The target is a bacterial protein annotated as a putative orphan protein, putative insertion sequence.

Target sequence, possibly a single domain: MASTLSLPLLLKELRLPAIAKAWPDIALKAVKEQWEPELFLAQLCEIEATHRQEVRLKRLLKESQLPIGKQLSQYDFSEVVGISAVQVKRKASE

Starting nanobody, numbered sequentially along the chain: QVQLVESGGGLVQAGGSLRLSCAASGYGTIILAMGWFRQAPGKEREGVAAMSAVSDLILYADSVKGRFTISRDKGKNTVYLQMDSLKPEDTATYYCAALSSRYGRGPEIHWGQGTQVTVSS

This is the structural model for those sequences.
């Protein structure tokens, strides 16, 4: 099948559900703001990566029985709010 | 840059309600999640509620679960915190936070300036 005509099926086969849902709106924003193609791709990848982190967080919360407040306040809120410890350390060291 | 515009704080008696709002925007920016944090004098900042923009995930701190509701406008980057059955221990400065990806350079958190919520007995 032609990949451009089968994009929804291809995204499903590649297990990219967040991109599959979000890409039409992101594409409109990219055109309006004249994003370069690599920026468009990078932003879609950020959406999918964030979604995968949230799937892992949902699984951890279901299994751990830890209080949500503790997870929000210390370590695990980065998984929901999205700052990786590596990126924060790197910025602070500059 | 990401702009956060928040409102809705104030003074309210115990048992009352307040609604906070926060709108996020920015050129070259997508919003991945939004949430509310609070800090009372002498305490560390703590998460109150967070809502994903990329999934159906919603999280609440145990201390507010059942009393606070986070929501968003469909198609907008505006988040609300409905605070019901307020208690004096809810008194704090409330900060809106937005997780954004600006120019594809990885996610960064942005903070509002905070709004005071005071619950009197």
């Amino acid at each position: 099948m032609a990949s451009t005509l089968s994009l929804p099926l291809l995204l499903k086969e590649l297990r990219l559900p967040a991109i599959a849902k979000a890409w039409p709106d992101i594409a409109l924003k990219a055109v309006k703001e004249q994003w370069e193609p690599e920026l468009f791709l990078a932003q879609l990848c950020e959406i999918e990566a964030t979604h995968r982190q949230e799937v892992r967080l949902k699984r951890l919360l279901k299994e751990s029985q830890l209080p949500i407040g503790k997870q929000l306040s210390q370590y695990d809120f980065s998984e929901v709010v999205g700052i990786s410890a590596v990126q924060v350390k790197r910025k602070a060291s500059e | 840059q990401v702009q956060l515009v928040e409102s809705g704080g104030g003074l309210v008696q115990a048992g009352g309600s307040l609604r906070l709002s926060c709108a996020a925007s920015g050129y070259g920016t997508i919003i991945l999640a939004m949430g509310w944090f609070r800090q009372a004098p002498g305490k560390e900042r703590e998460g109150v509620a967070a809502m994903s923009a990329v999934s159906d995930l919603i999280l609440y701190a145990d201390s507010v679960k059942g009393r606070f509701t986070i929501s968003r406008d469909k198609g907008k980057n505006t988040v609300y915190l409905q605070m019901d059955s307020l208690k004096p221990e809810d008194t704090a400065t409330y900060y809106c936070a937005a997780l954004s990806s600006r120019y594809g350079r990885g996610p960064e958190i942005h903070w509002g300036q905070g709004t005071q919520v005071t619950v009197s007995s």

All structures and binding outcomes here are computed predictions, and none has been measured.

The first round tries L32→Y in the nanobody's CDR1, where leucine rests against the target's I47 and T50. What is the expected binding outcome? Probably much weaker binding. The model can no longer place the variant reliably, which suggests that tyrosine's larger ring is hard to accommodate against this helix. The starting design remains the baseline.

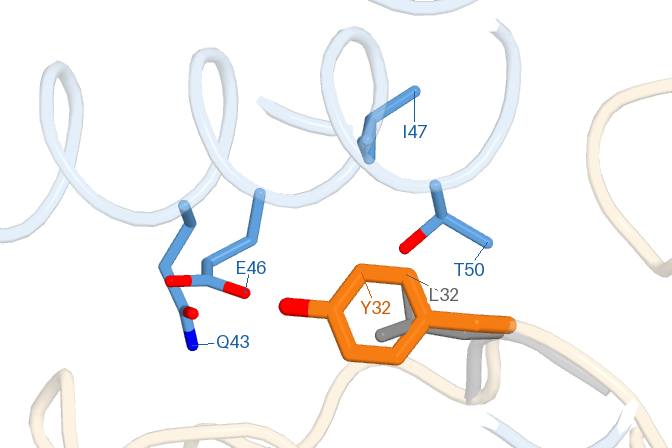
L32→Y laid onto the earlier pose near target Q43, E46, I47 and T50, with the old side chain gray, the new one orange and target residues blue. In every panel, a dashed line is a polar contact in that particular model; a bond that most other predictions lack is treated as absent in the text.

The nanobody's L57, in CDR2, lies against target E54 and K58. Does binding get worse or better with L57→V? Worse, the model predicts, so leucine stays. The variant's position on the target is uncertain, but valine may be too short to reach the carbon stems of those charged side chains.

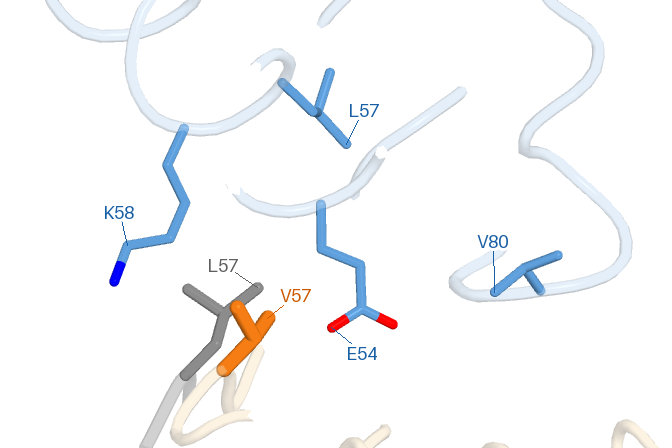
L57→V with target E54, L57, K58 and V80.

In CDR3, S101 hydrogen-bonds to target Q43 through both backbone and side chain, and touches E46. Is S101→Y harmful or helpful? Helpful, by prediction, and it enters the baseline. Tyrosine gives up those hydrogen bonds and lies against Q43 and E46. Elsewhere, nanobody A50 meets target F77, R102 meets target L39, and Y103 gains a hydrogen bond to target E38, although L32 loses target I47. The broad ring may help seat the whole loop.

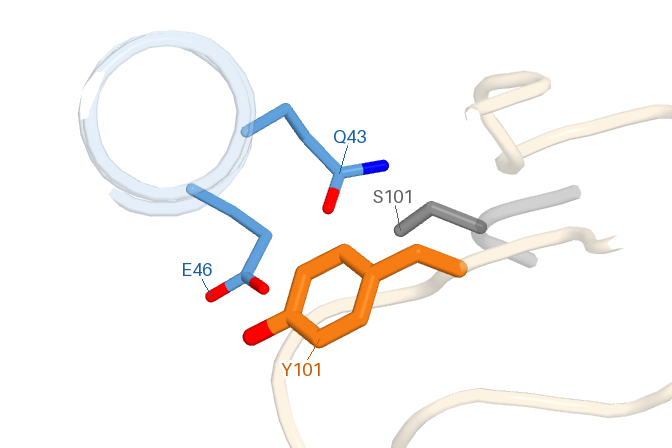
S101→Y with target Q43 and E46.

The backbone of G26, in CDR1, hydrogen-bonds to target K29. What should we expect from G26→P? Probably a large loss of binding, so glycine is kept. No dependable pose emerges. Proline restricts the backbone and has no amide hydrogen, so it may rule out a loop shape that glycine allows.

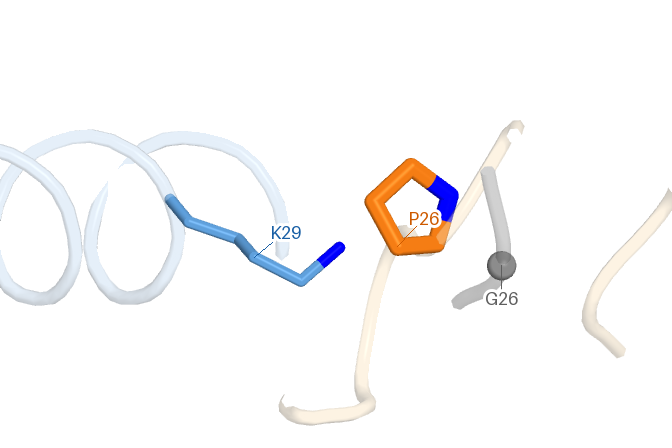
G26→P laid onto the earlier pose beside target K29.

Also in CDR1, T29 only grazes target K29, W35 and Q43. Can you tell whether T29→S makes binding worse or better? Most likely neither, in the model, and the baseline stands. Serine still brushes K29 and Q43, so threonine's extra methyl group seems to contribute little.

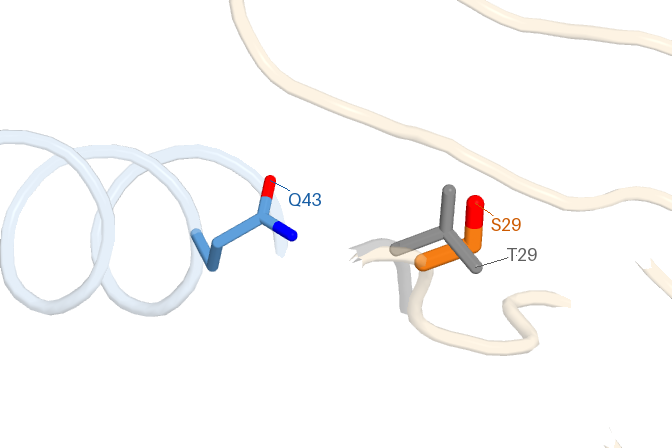
T29→S with target Q43.

V54, in CDR2, nestles against target I47, T50 and H51. Would V54→F hurt or help? Neither, the prediction suggests, and valine stays. Phenylalanine keeps I47 and reaches target A22, but leaves T50 and H51, while the nanobody's L57 loses target K58. The gains and losses may roughly cancel.

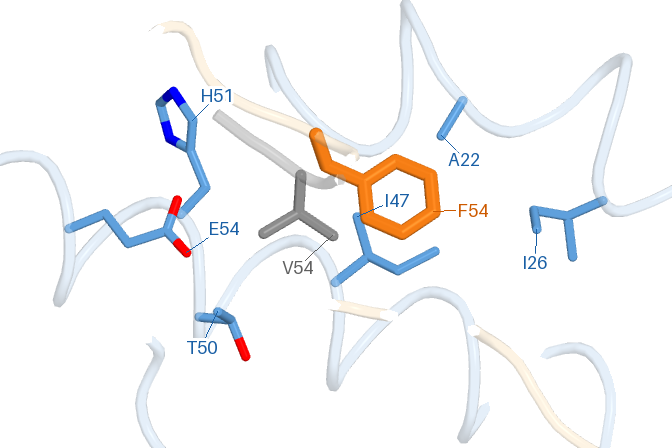
V54→F with target A22, I26, I47, T50, H51 and E54.

Y103, in CDR3, lies against target E38 and A42, hydrogen-bonds to E38, and bonds to target Q43 through its backbone. What is the expected outcome of Y103→T? Probably far weaker binding, and the edit is dropped. The model finds no convincing arrangement for the complex. Threonine also has a hydroxyl, but presumably lacks the reach and flat surface that let tyrosine bond and pack at once.

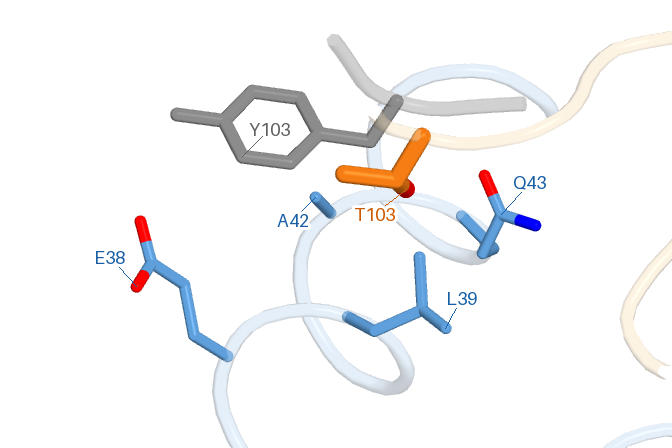
Y103→T laid onto the earlier pose near target E38, L39, A42 and Q43.

G28, in CDR1, makes backbone hydrogen bonds to target E33 and Q43. Does binding get worse or better with G28→R? Better, according to the model, and the baseline now carries R28 and Y101. Arginine preserves both bonds, adds others to the backbone of target E33 and Q34, lies along W35 and L39, and forms a salt bridge with E36. The nanobody's R102 loses L39. Arginine probably suits this site because its stem covers nonpolar surface while its positive tip finds oxygen atoms.

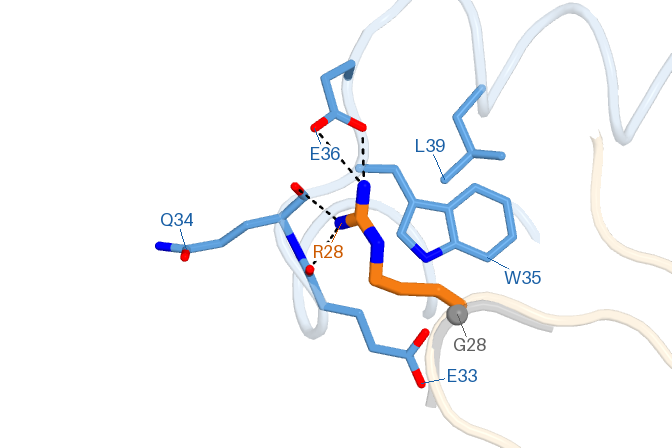
G28→R with target E33, Q34, W35, E36 and L39.

With arginine next door, the nanobody's T29 lightly touches target K29, E33, W35 and Q43. Is T29→S harmful or helpful in this setting? Neither, by prediction, so threonine remains. Serine skims the same residues except E33. Nanobody L57 picks up target Y75 and L59 loses target V80, with no apparent net effect.

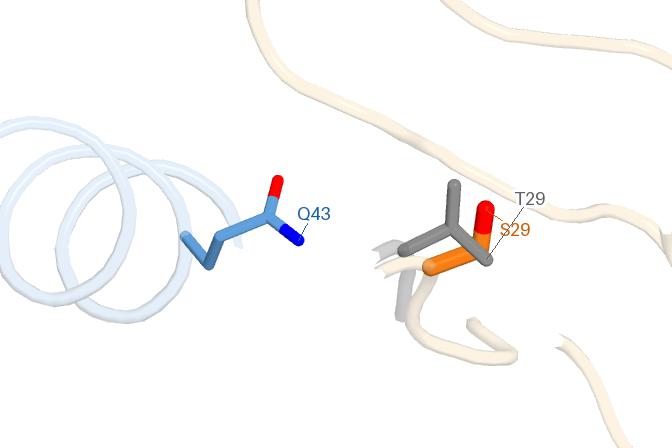
T29→S with target Q43.

The nanobody's R28 now bonds to target E33, Q34, E36 and Q43 and rests along W35 and L39. What outcome would you expect from R28→F? Probably a steep drop in binding, so arginine is retained. The variant cannot be positioned with confidence. Phenylalanine offers neither charge nor side-chain hydrogen bonds, but glycine managed without them, so the rigid ring may also fit poorly.

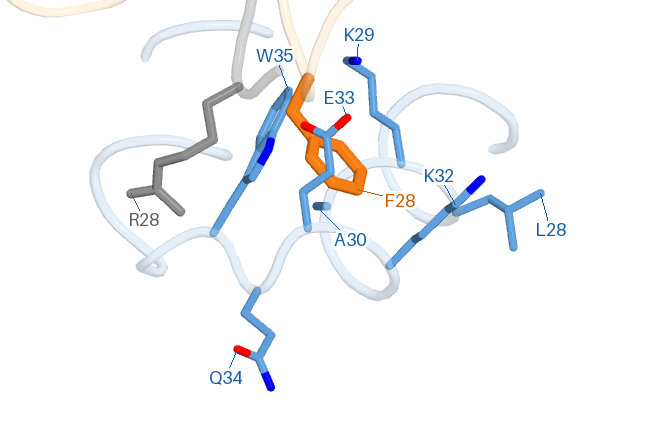
R28→F laid onto the earlier pose near target L28, K29, A30, K32, E33, Q34 and W35.

P107, in CDR3, makes only glancing contact with target Q87. Does P107→T make binding worse or better? Most likely neither, the model says, and the baseline is unchanged. Threonine sits more firmly against Q87, but that contact seems to be worth little.

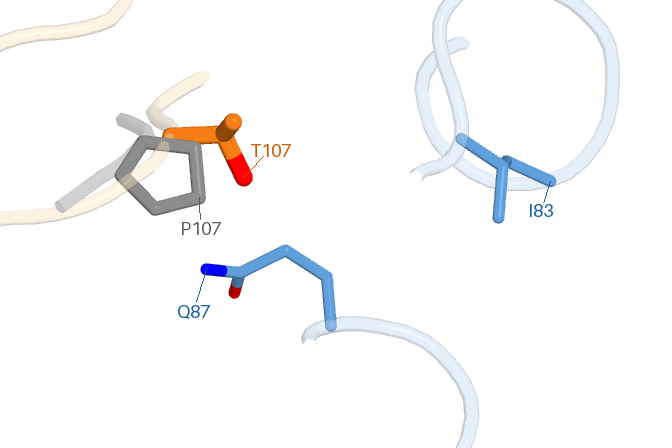
P107→T with target I83 and Q87.

The following round starts from the same proline at the edge of target Q87. Is P107→R harmful or helpful? It is predicted to help, and R107 joins R28 and Y101 in the baseline. Arginine forms a salt bridge with target E46 and a hydrogen bond to T50, while the nanobody's Y103 gains contact with target L39. The likely advantage is reaching an acidic partner that neither proline nor threonine engages.

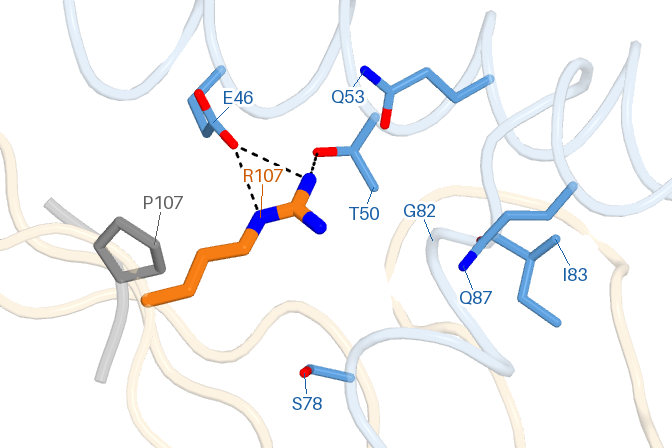
P107→R with target E46, T50, Q53, S78, G82, I83 and Q87.

I109, in CDR3, leans on target F77. What is the expected effect of I109→H? Probably little change in binding, and isoleucine stays. Histidine contacts target I83 instead, so one nonpolar partner may simply substitute for another.

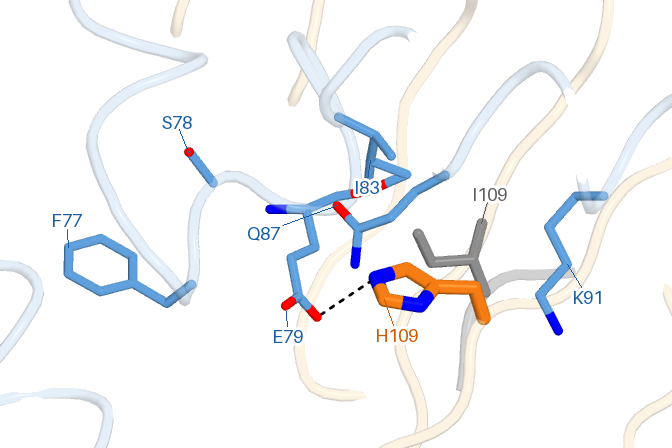
I109→H with target F77, S78, E79, I83, Q87 and K91.

The nanobody's Y101 lies against target Q43 and E46. Will binding get worse or better with Y101→P? Worse, in the prediction, so tyrosine is kept. Proline touches the same pair, and nanobody L32 regains target I47. However, Y103 loses its hydrogen bonds to target E38 and Q43, and S55 no longer packs against target E54. Proline may bend CDR3 enough to disturb Y103, so an edit can keep its own contacts and still cost a neighbor's.

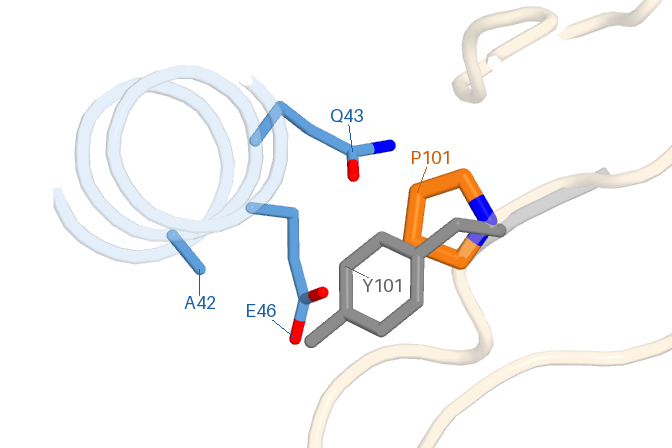
Y101→P with target A42, Q43 and E46.

A97, at the base of CDR3, just brushes target F77. Does A97→S harm or help? Neither, as modelled, and alanine remains. Serine has no consistent contact with the target, and so faint a touch was probably contributing little.

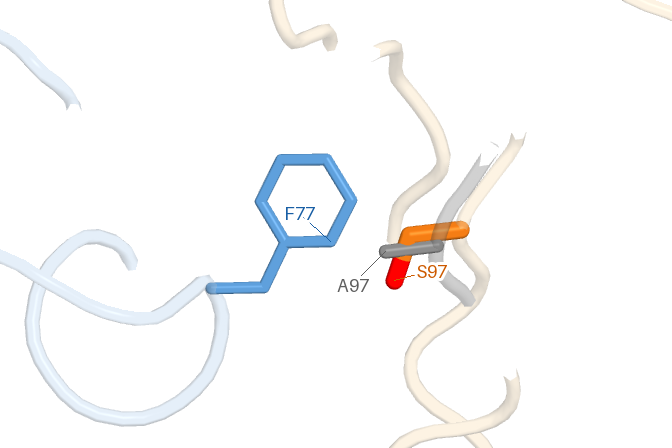
A97→S with target F77.

The nanobody's R107 has a salt bridge with target E46 and a hydrogen bond to T50. What is the expected binding outcome of R107→H? Probably about the same binding, so the baseline keeps arginine. Histidine hydrogen-bonds to E46 and leaves T50. This suggests that a polar link to E46 matters more than a full salt bridge.

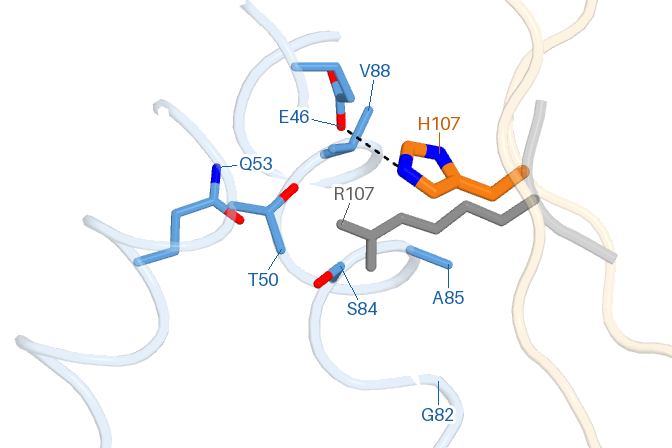
R107→H with target E46, T50, Q53, G82, S84, A85 and V88.

The best design overall carries G28→R, S101→Y and P107→R. It has a confidently modelled interface and is predicted to bind far better than the starting nanobody.

Final sequence: QVQLVESGGGLVQAGGSLRLSCAASGYRTIILAMGWFRQAPGKEREGVAAMSAVSDLILYADSVKGRFTISRDKGKNTVYLQMDSLKPEDTATYYCAALSYRYGRGREIHWGQGTQVTVSS

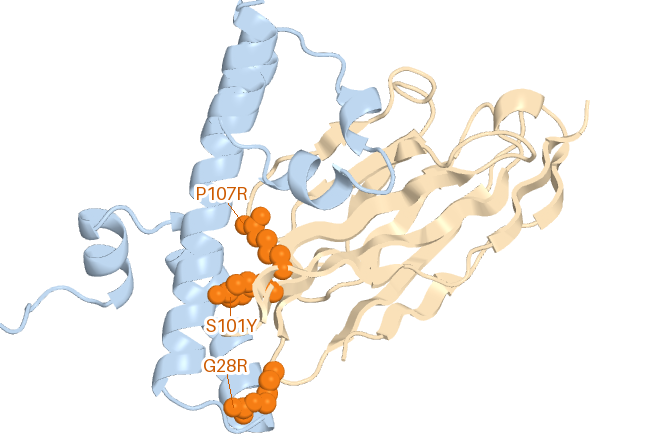
The whole final complex, with the target pale blue, the nanobody pale orange and the side chains that differ from the start as orange spheres.

Against this target, the predictions favor side chains that combine packing with polar reach toward its glutamates. In the nanobody, that means arginine at 28 for the target's E33 to E36 stretch and L39, tyrosine at 103 for target E38 and A42, and a hydrogen-bond donor at 107, arginine or histidine, that can reach target E46. Position 101 does best with tyrosine lying against target Q43 and E46.

The predictions also favor keeping glycine at nanobody position 26 and leucine at 32 and 57. Binder S52, S55 and D56 supply polar contacts to target E54 and K58, and several nonpolar residues gather around target F77, though the importance of most of these contacts is untested. Nanobody positions 29, 54, 97 and 109 tolerate the substitutions tried without gaining from them. The changes to avoid, by prediction, are proline at 26 or 101, tyrosine at 32, phenylalanine at 28, and shortening L57 to valine or Y103 to threonine.